# Nanobody recognition of a Cercospora SCP2 domain-containing protein

Target, an SCP2 domain-containing protein from Cercospora: MGNLASDNSSTRVFDNIRQTIIDNQDTSQKAIKEIGGIFAFELAGDEGGVWHVDLKESGTVNEGFAPQGKAYDVLFQLEVSDFEQPIDETEGVSNELSSSGRMTVSGKTELAAHLEKVFELGRDMPNFGTL

Starting nanobody (numbered sequentially, not by an antibody scheme): EVQLVESGGGQVETGGSLRLSCQASGSVSKIILIAWFRQRPGKEREFVATISIIRDWPTYGSSVKGRFTISRDNAKSTVYLQMNSLKPEDTAVYYCYAQEDTTPSWGQGTQVTVSS

Folding the sequences together gives this model.
Amino acid sequence: MGNLASDNSSTRVFDNIRQTIIDNQDTSQKAIKEIGGIFAFELAGDEGGVWHVDLKESGTVNEGFAPQGKAYDVLFQLEVSDFEQPIDETEGVSNELSSSGRMTVSGKTELAAHLEKVFELGRDMPNFGTL
Amino acid sequence: EVQLVESGGGQVETGGSLRLSCQASGSVSKIILIAWFRQRPGKEREFVATISIIRDWPTYGSSVKGRFTISRDNAKSTVYLQMNSLKPEDTAVYYCYAQEDTTPSWGQGTQVTVSS
């Protein structure tokens, strides 16, 4: 019964973010207070897709640019292969992608400073039995 | 301000094909992407496909990948959705969507009905 998970790597990352928010309500409320934005991602490539993370009100993660009836605050456009770089690599990955032209940022670009916090929500945290 | 007009919807048999068009007018120079969404009976709108004007690449929803192709004609400010291998589950109202910075615009929709 436990083998229905998607193999799509962008789906896996956003499913992890969603599960982290669900499992850690204090963490998600802190992120909403600190960030206050809806983040949209267009990920090109075979395993890509369009996703949003609502860190403004609902704390939801779904396909599409924003929750129904809302609009994103910032959009990140990049190839899924660049998005899936190992999460445990050094800081500055988002700055490197932006400065190299591999990632396009549109909208309220000041929110891009919080992108690494959004990536951190998607990491598999080391603890008992969750790897 | 951007206006979007869809066309090309209709009725088709399972396994058939349709091509939808979305023509954008008005302040089109500021559009960063055009997308298709659909609303199946009793469901919320869902993402189908998008093409970025800035990056000029397509992205597809998982349910249509490999069957649908999005493309554009810059000279006509028109985006197309080629829908192949249609299934009854593809029956929906298809909406054109354009994003200008953080402001979305929607078309009125065009009905696609796939019969068995």
């Amino acid at each position: 019964m436990g083998n229905l998970a998607s193999d799509n790597s962008s789906t896996r990352v956003f499913d992890n973010i969603r599960q982290t928010i669900i499992d850690n309500q204090d963490t998600s409320q802190k992120a909403i207070k600190e960030i206050g934005g809806i983040f949209a991602f267009e990920l090109a490539g075979d395993e890509g897709g369009v996703w949003h993370v609502d860190l403004k009100e609902s704390g939801t993660v779904n396909e599409g640019f924003a929750p129904q009836g809302k609009a994103y605050d910032v959009l990140f456009q990049l190839e899924v292969s660049d998005f899936e770089q190992p999460i445990d690599e050094t800081e500055g990955v988002s700055n490197e992608l932006s400065s190299s032209g591999r990632m396009t940022v549109s909208g309220k670009t000041e929110l891009a400073a919080h992108l690494e916090k959004v990536f951190e929500l998607g990491r598999d945290m080391p603890n008992f039995g969750t790897l | 301000e951007v206006q979007l007009v869809e066309s090309g919807g209709g009725q088709v048999e399972t396994g058939g094909s349709l091509r939808l068009s979305c023509q954008a007018s008005g302040s089109v120079s500021k559009i960063i992407l055009i997308a298709w969404f659909r609303q199946r009976p009793g469901k919320e709108r869902e993402f189908v496909a998008t093409i970025s004007i800035i990056r000029d690449w397509p992205t597809y929803g998982s349910s249509v990948k490999g069957r649908f192709t999005i493309s554009r004609d810059n000279a006509k400010s028109t985006v197309y959705l080629q829908m192949n291998s249609l299934k009854p589950e593809d029956t929906a109202v298809y909406y054109c969507y354009a994003q200008e910075d953080t402001t979305p615009s929607w078309g009125q929709g065009t009905q696609v009905t796939v019969s068995s």

All structures and outcomes here are computed rather than measured, with each edit's effect inferred from a prediction of the complex.

## 1. Thr59→Pro/Gln99→Ala

With Thr59→Pro in CDR2 and Gln99→Ala in CDR3, the nanobody is expected to be a stronger binder than the starting design. Thr59 hydrogen-bonds to the target's Glu42 and lies against Glu42, Gly49 and Val50. Proline gives up the hydrogen bond and the Val50 contact but still rests on the other two. Ala99 reaches the target's Tyr72, as the longer glutamine does.

The surroundings also shift. The binder's Lys65 gains a salt bridge to the target's Asp46, and its Trp57 picks up Gly45 and Asp46 while losing Ala44 and a hydrogen bond to Glu42. The binder's Ser52 loses its bond to the target's Gln77. Neither edit can be credited alone, and both are carried forward in the reference, the best design so far.

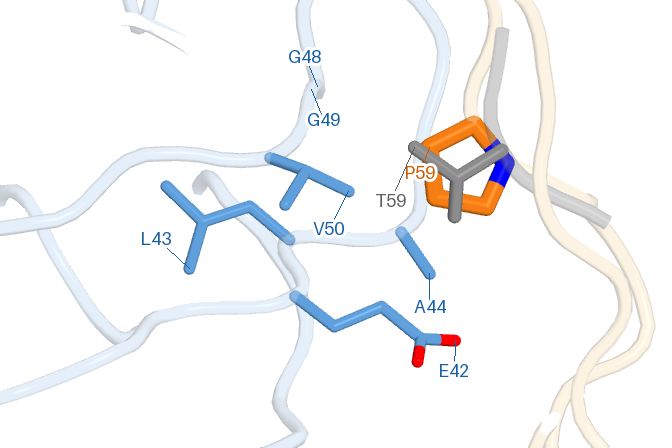
Thr59→Pro beside the target's Glu42, Gly49 and Val50, with the old side chain in gray, the new one in orange and target residues in blue. Only one of the repeated predictions is pictured each time, with dashes for its possible hydrogen bonds; the text goes by what most predictions agree on, which may be fewer bonds.

## 2. Ser52→Leu

Ser52→Leu, in CDR2, reduces predicted binding. In the reference, serine only grazes the target's Glu42 and Gln77, whereas leucine presses against both. The binder's Arg55 trades a hydrogen bond to the backbone of Gln77 for one to the backbone of the target's Gly101, and Trp57 comes away from Asp46. A larger, nonpolar group between two polar target residues probably disturbs the loop more than its added contact is worth. Serine stays.

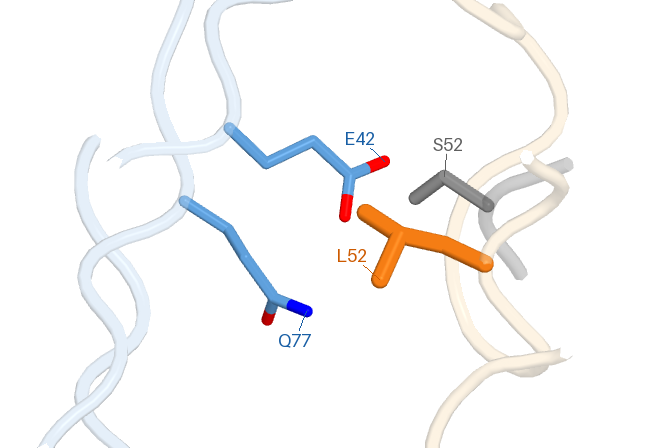
Ser52→Leu with the target's Glu42 and Gln77.

## 3. Leu33→Asp

Predicted binding is improved by Leu33→Asp in CDR1. Leucine lies against the target's Phe65, a conventional hydrophobic pairing. Aspartate instead hydrogen-bonds to the target's Gln77, although this brings its negative charge close to that of Glu42. The new bond to the glutamine appears to outweigh both the repulsion and the loss of a nonpolar side chain. A position beside an aromatic ring can evidently profit from a polar residue when a partner is within reach. This variant becomes the reference.

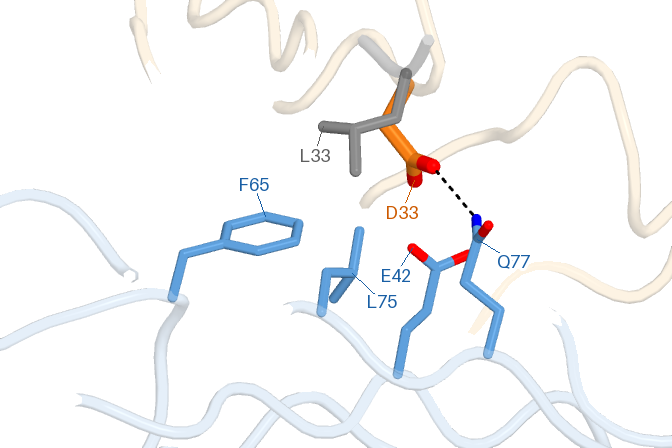
Leu33→Asp among the target's Glu42, Phe65, Leu75 and Gln77.

## 4. Asp101→Asn

The CDR3 edit Asp101→Asn leaves predicted binding essentially unchanged. Asp101 makes two hydrogen bonds, one from its own backbone to the target's Tyr72 and another to the backbone of the target's Gly107. Asparagine, similar in shape but uncharged, keeps only the first. Neither the charge nor the bond to Gly107 therefore seems essential. The reference retains aspartate.

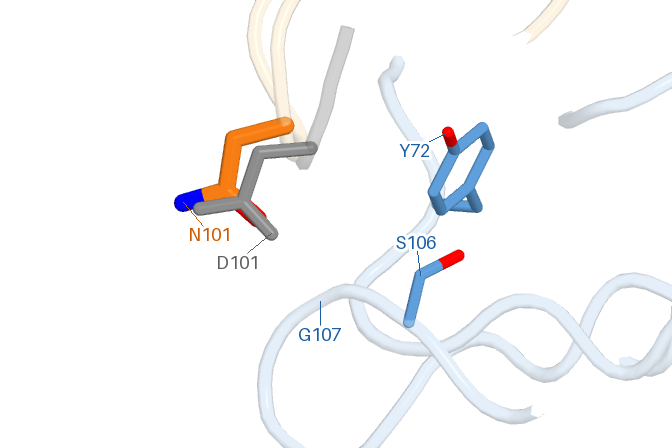
Asp101→Asn near the target's Tyr72, Ser106 and Gly107.

## 5. Lys30→Gly

With Lys30→Gly in CDR1, the nanobody is expected to bind about as well as the reference. Neither residue has a lasting contact with the target, which probably explains why a whole charged side chain can go without consequence. Elsewhere, the binder's Arg55 loses its hydrogen bond to the target's Thr104, at no apparent net cost. The edit is not kept.

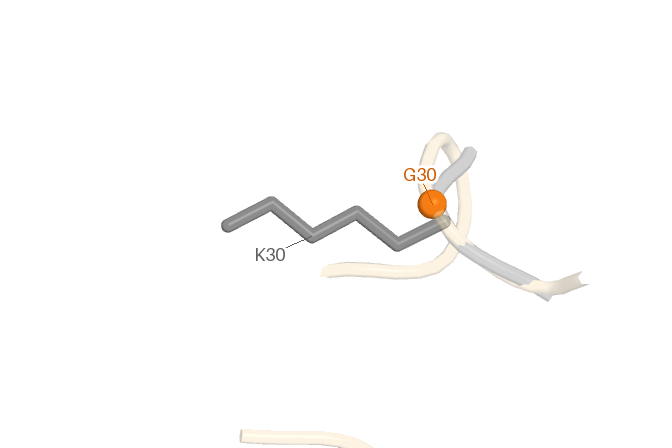
Lys30→Gly, with no target residue near enough to be drawn.

## 6. Thr50→Ile/Ile54→Val

The CDR2 pair Thr50→Ile/Ile54→Val is expected to give a much weaker binder. In the reference, Thr50 sits against the target's Glu42 and Phe65, while Ile54 only brushes Gln77 and Thr104. The variant cannot be placed reliably on the target, so its contacts are unknown. Replacing a small hydroxyl-bearing residue with a larger hydrocarbon beside a glutamate is the more plausible cause, but the paired edits do not establish this. Both are discarded.

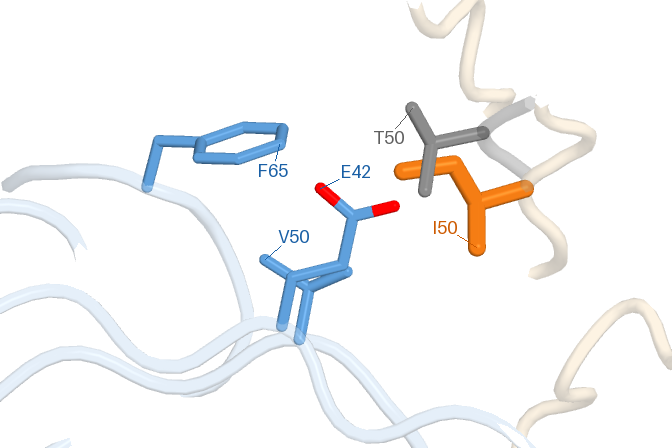
Thr50→Ile with the target's Glu42, Val50 and Phe65.

## 7. Asp101→Leu

Predicted binding falls sharply with Asp101→Leu. Leucine touches the target's Gly107 but makes neither of aspartate's hydrogen bonds. The effect spreads to the next binder residue, Thr102, which loses its contacts with the target's Tyr72, Asp73 and Gly107.

Asparagine is tolerated here while keeping both the backbone bond to Tyr72 and the Thr102 contacts. The comparison suggests that a compact polar residue at 101 helps hold this stretch of CDR3 in place, and that a hydrophobic residue of similar size cannot stand in. Aspartate remains.

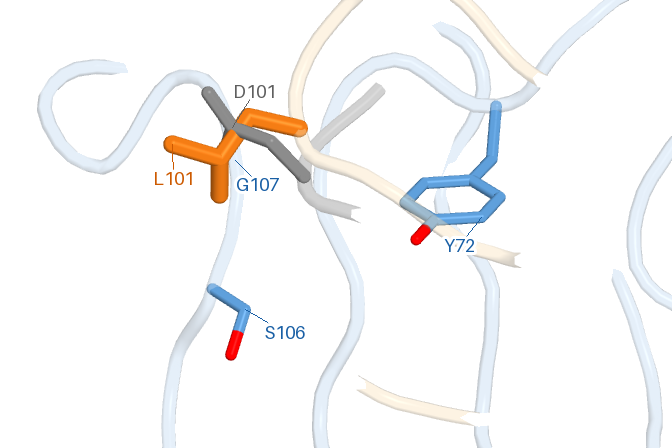
Asp101→Leu beside the target's Tyr72, Ser106 and Gly107.

## 8. Thr50→Tyr

Thr50→Tyr is expected to make the nanobody a far weaker binder. Threonine fits against the target's Glu42 and Phe65, but with tyrosine no dependable arrangement of the complex emerges. The aromatic ring is probably too large for the space, even though it also carries a hydroxyl. This single edit shows that position 50 is sensitive in its own right, and the reference keeps threonine.

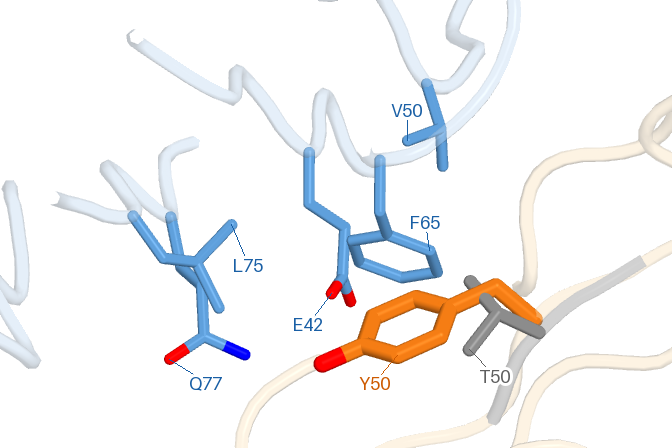
Thr50→Tyr, laid onto the reference's pose, with the target's Glu42, Val50, Phe65, Leu75 and Gln77.

## 9. Thr50→Ser/Ser52→Pro

Together, Thr50→Ser and Ser52→Pro produce no appreciable change in predicted binding. Ser50 keeps the contact with the target's Phe65 and forms a hydrogen bond to Glu42. In the current reference Ser52 hydrogen-bonds to the target's Gln77; proline cannot, and leans on Glu42 instead. The binder's Asp33 also loses its bond to Gln77, and Ala99 leaves the target's Tyr72.

Gains and losses may be cancelling, so neither edit can be called neutral alone. The result does fit the idea that both positions accept small side chains. Neither edit is adopted.

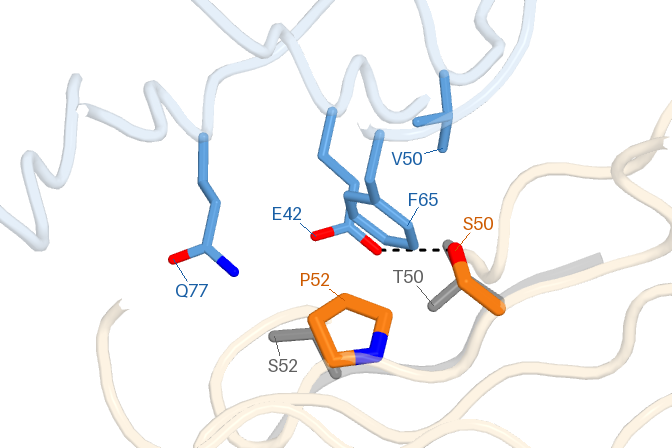
Thr50→Ser/Ser52→Pro with the target's Glu42, Val50, Phe65 and Gln77.

## 10. Ile54→Thr

Predicted binding is much the same after Ile54→Thr in CDR2. Isoleucine makes only glancing contact with the target's Gln77 and Thr104, and threonine just reaches Gln77. This seems to be a peripheral position where a smaller, more polar residue matters little. That adds to the suspicion that Thr50→Ile causes the loss in variant 6, although Ile54→Val is not tested alone. Isoleucine is retained.

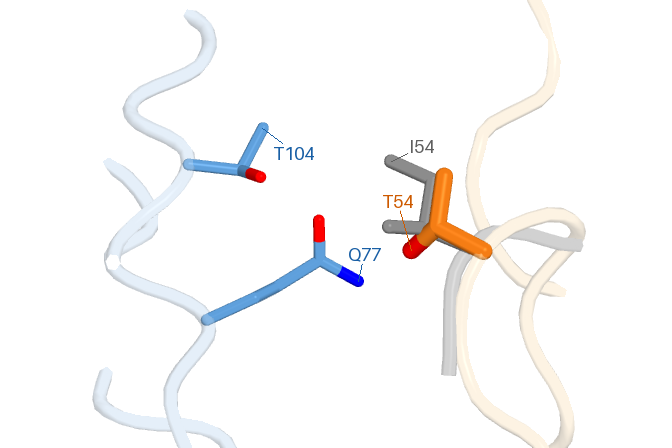
Ile54→Thr near the target's Gln77 and Thr104.

## 11. Pro58→Thr

The variant carrying Pro58→Thr in CDR2 is expected to be a stronger binder. Neither proline nor threonine makes a sustained contact with the target, so the contacts do not explain the gain. Position 58 lies between the binder's Trp57 and Pro59, which both touch the target, and removing one of two consecutive prolines may let that segment settle more comfortably. Thr58 joins the reference.

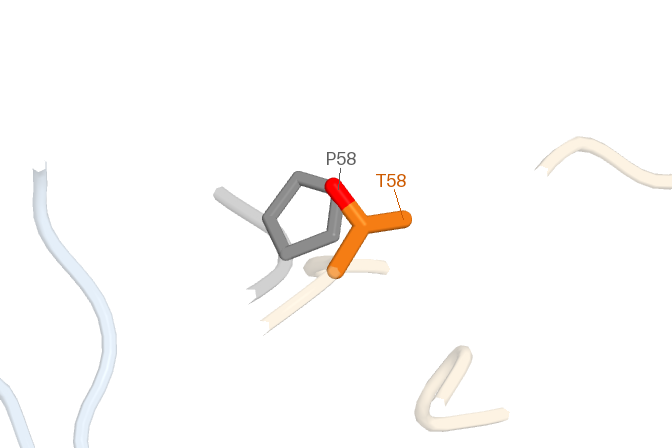
Pro58→Thr, with no target residue close enough to be shown.

## 12. Trp57→Tyr

Trp57→Tyr, also in CDR2, leaves predicted binding about level. Tryptophan hydrogen-bonds to the target's Glu42 and spreads over Ala44, Gln77, Leu78 and Glu79. Tyrosine still covers Ala44, Gln77 and Leu78, but lacks the hydrogen bond and the Glu79 contact. Meanwhile the binder's Arg55 moves a hydrogen bond from the backbone of Gln77 to that of the target's Arg102. An aromatic face across these strands seems to matter more than the particular bond made by the indole. Tryptophan stays in the reference.

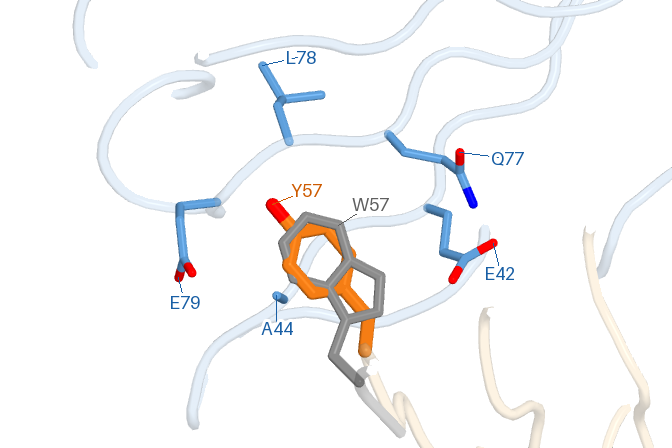
Trp57→Tyr with the target's Glu42, Ala44, Gln77, Leu78 and Glu79.

## 13. Ser52→Arg

Ser52→Arg greatly reduces predicted binding. Serine makes one hydrogen bond, to the target's Gln77, while arginine bonds to and lies against both Gln77 and Thr104. These, however, are the partners of the binder's Arg55, which now loses its hydrogen bonds and its packing there.

The new arginine appears to displace the existing one, perhaps with repulsion between the two positive charges. As with leucine, a larger residue at 52 gains contacts for itself while unsettling its neighbours. The edit is rejected.

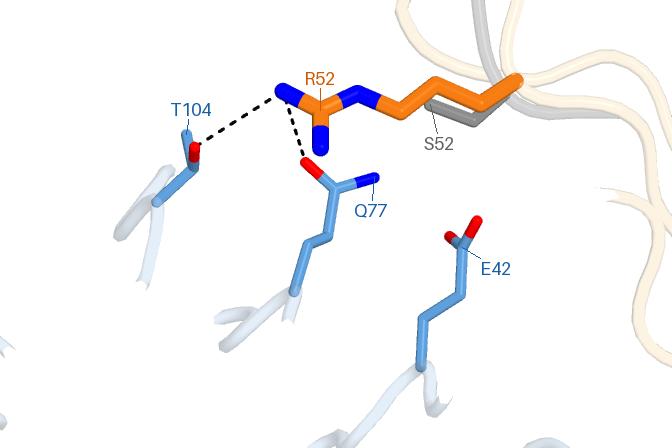
Ser52→Arg among the target's Glu42, Gln77 and Thr104.

## 14. Ser52→Arg/Thr102→Ile

Combining Ser52→Arg with the CDR3 edit Thr102→Ile also gives a nanobody expected to be a far weaker binder. In the reference, Ser52 bonds to the target's Gln77 and Thr102 nestles against Tyr72, Asp73 and Gly107. The variant's position on the target is too uncertain for contacts to be read. Since Arg52 alone causes a large predicted loss, this shows only that Ile102 does not rescue it. Neither edit is carried forward.

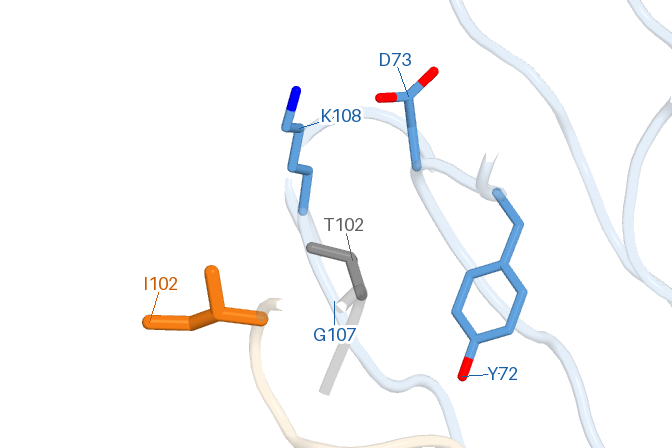
Thr102→Ile, laid onto the reference's pose, with the target's Tyr72, Asp73, Gly107 and Lys108.

## 15. Arg55→His

Predicted binding is about the same with Arg55→His in CDR2. Histidine preserves arginine's packing against the target's Gln77 and its hydrogen bond to Thr104, but not the bond to the Gln77 backbone. The binder's Ser52 and Trp57 also lose their hydrogen bonds, to Gln77 and Glu42 respectively. A long, fully charged side chain thus seems unnecessary at 55 if a polar one can still span Gln77 and Thr104. The reference keeps arginine.

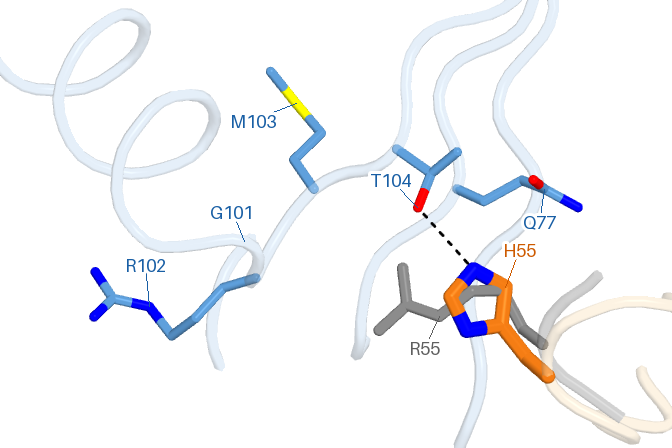
Arg55→His beside the target's Gln77, Gly101, Arg102, Met103 and Thr104.

## 16. Pro59→Thr

Restoring the original residue with Pro59→Thr has no clear effect on predicted binding. Proline here touches the target's Glu42, Gly49 and Val50, and threonine keeps the last two without recovering its original hydrogen bond to Glu42. The binder's Ile54 gains contact with Gln77, while its Ser62 loses a backbone hydrogen bond to the target's Glu63.

Proline is therefore dispensable in this setting. That hints at a role for Gln99→Ala in variant 1, but positions 33 and 58 have changed since, so the question remains open. Pro59 is retained.

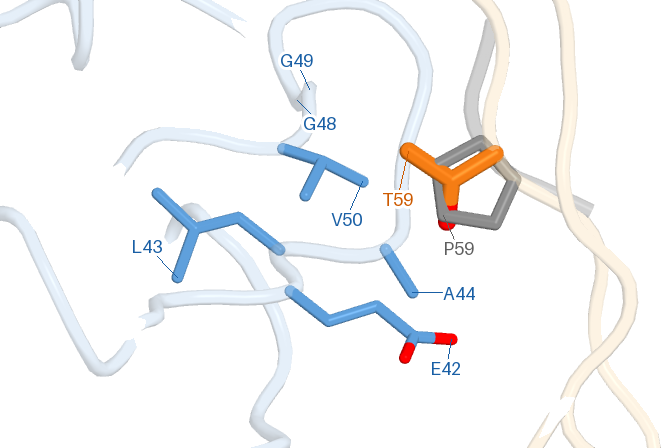
Pro59→Thr with the target's Glu42, Gly49 and Val50.

## The best design and what the target favors

The best design is variant 11, which carries Leu33→Asp/Pro58→Thr/Thr59→Pro/Gln99→Ala. It is expected to be a much stronger binder than the starting nanobody, and its interface is predicted with confidence.

Final sequence: EVQLVESGGGQVETGGSLRLSCQASGSVSKIIDIAWFRQRPGKEREFVATISIIRDWTPYGSSVKGRFTISRDNAKSTVYLQMNSLKPEDTAVYYCYAAEDTTPSWGQGTQVTVSS

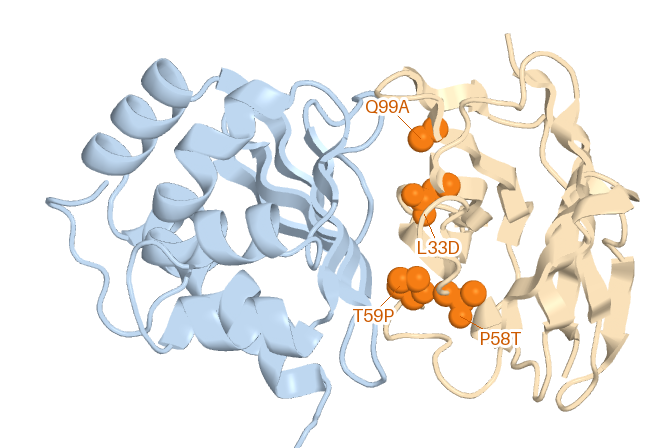
The whole final complex, with the target in pale blue, the binder in pale orange and the side chains that differ from the start as orange spheres.

The predictions favor a binder that meets the target's Glu42 and Gln77 with compact, mostly polar side chains. Aspartate is preferred to leucine at binder position 33, where in the final model it bonds to Gln77 and also touches Phe65. Positions 50 and 52 call for small residues such as threonine and serine. Nearby, position 55 suits arginine or histidine spanning Gln77 and Thr104, and position 57 suits tryptophan or tyrosine over Ala44, Gln77 and Leu78. Threonine is favored over proline at 58, while either serves at 59.

In CDR3, the predictions favor aspartate or asparagine at 101, with Thr102 seated against the target's Tyr72, Asp73 and Gly107 and Ala99 beside Tyr72. The binder's Phe37 and Tyr97 cover the target's Phe65, and its Phe47 covers Val50, though no variant tests these residues.

The changes to avoid are added bulk at 50 or 52 and a hydrophobic residue such as leucine at 101. Extra contacts at an edited position are not expected to help when they dislodge the residues around it.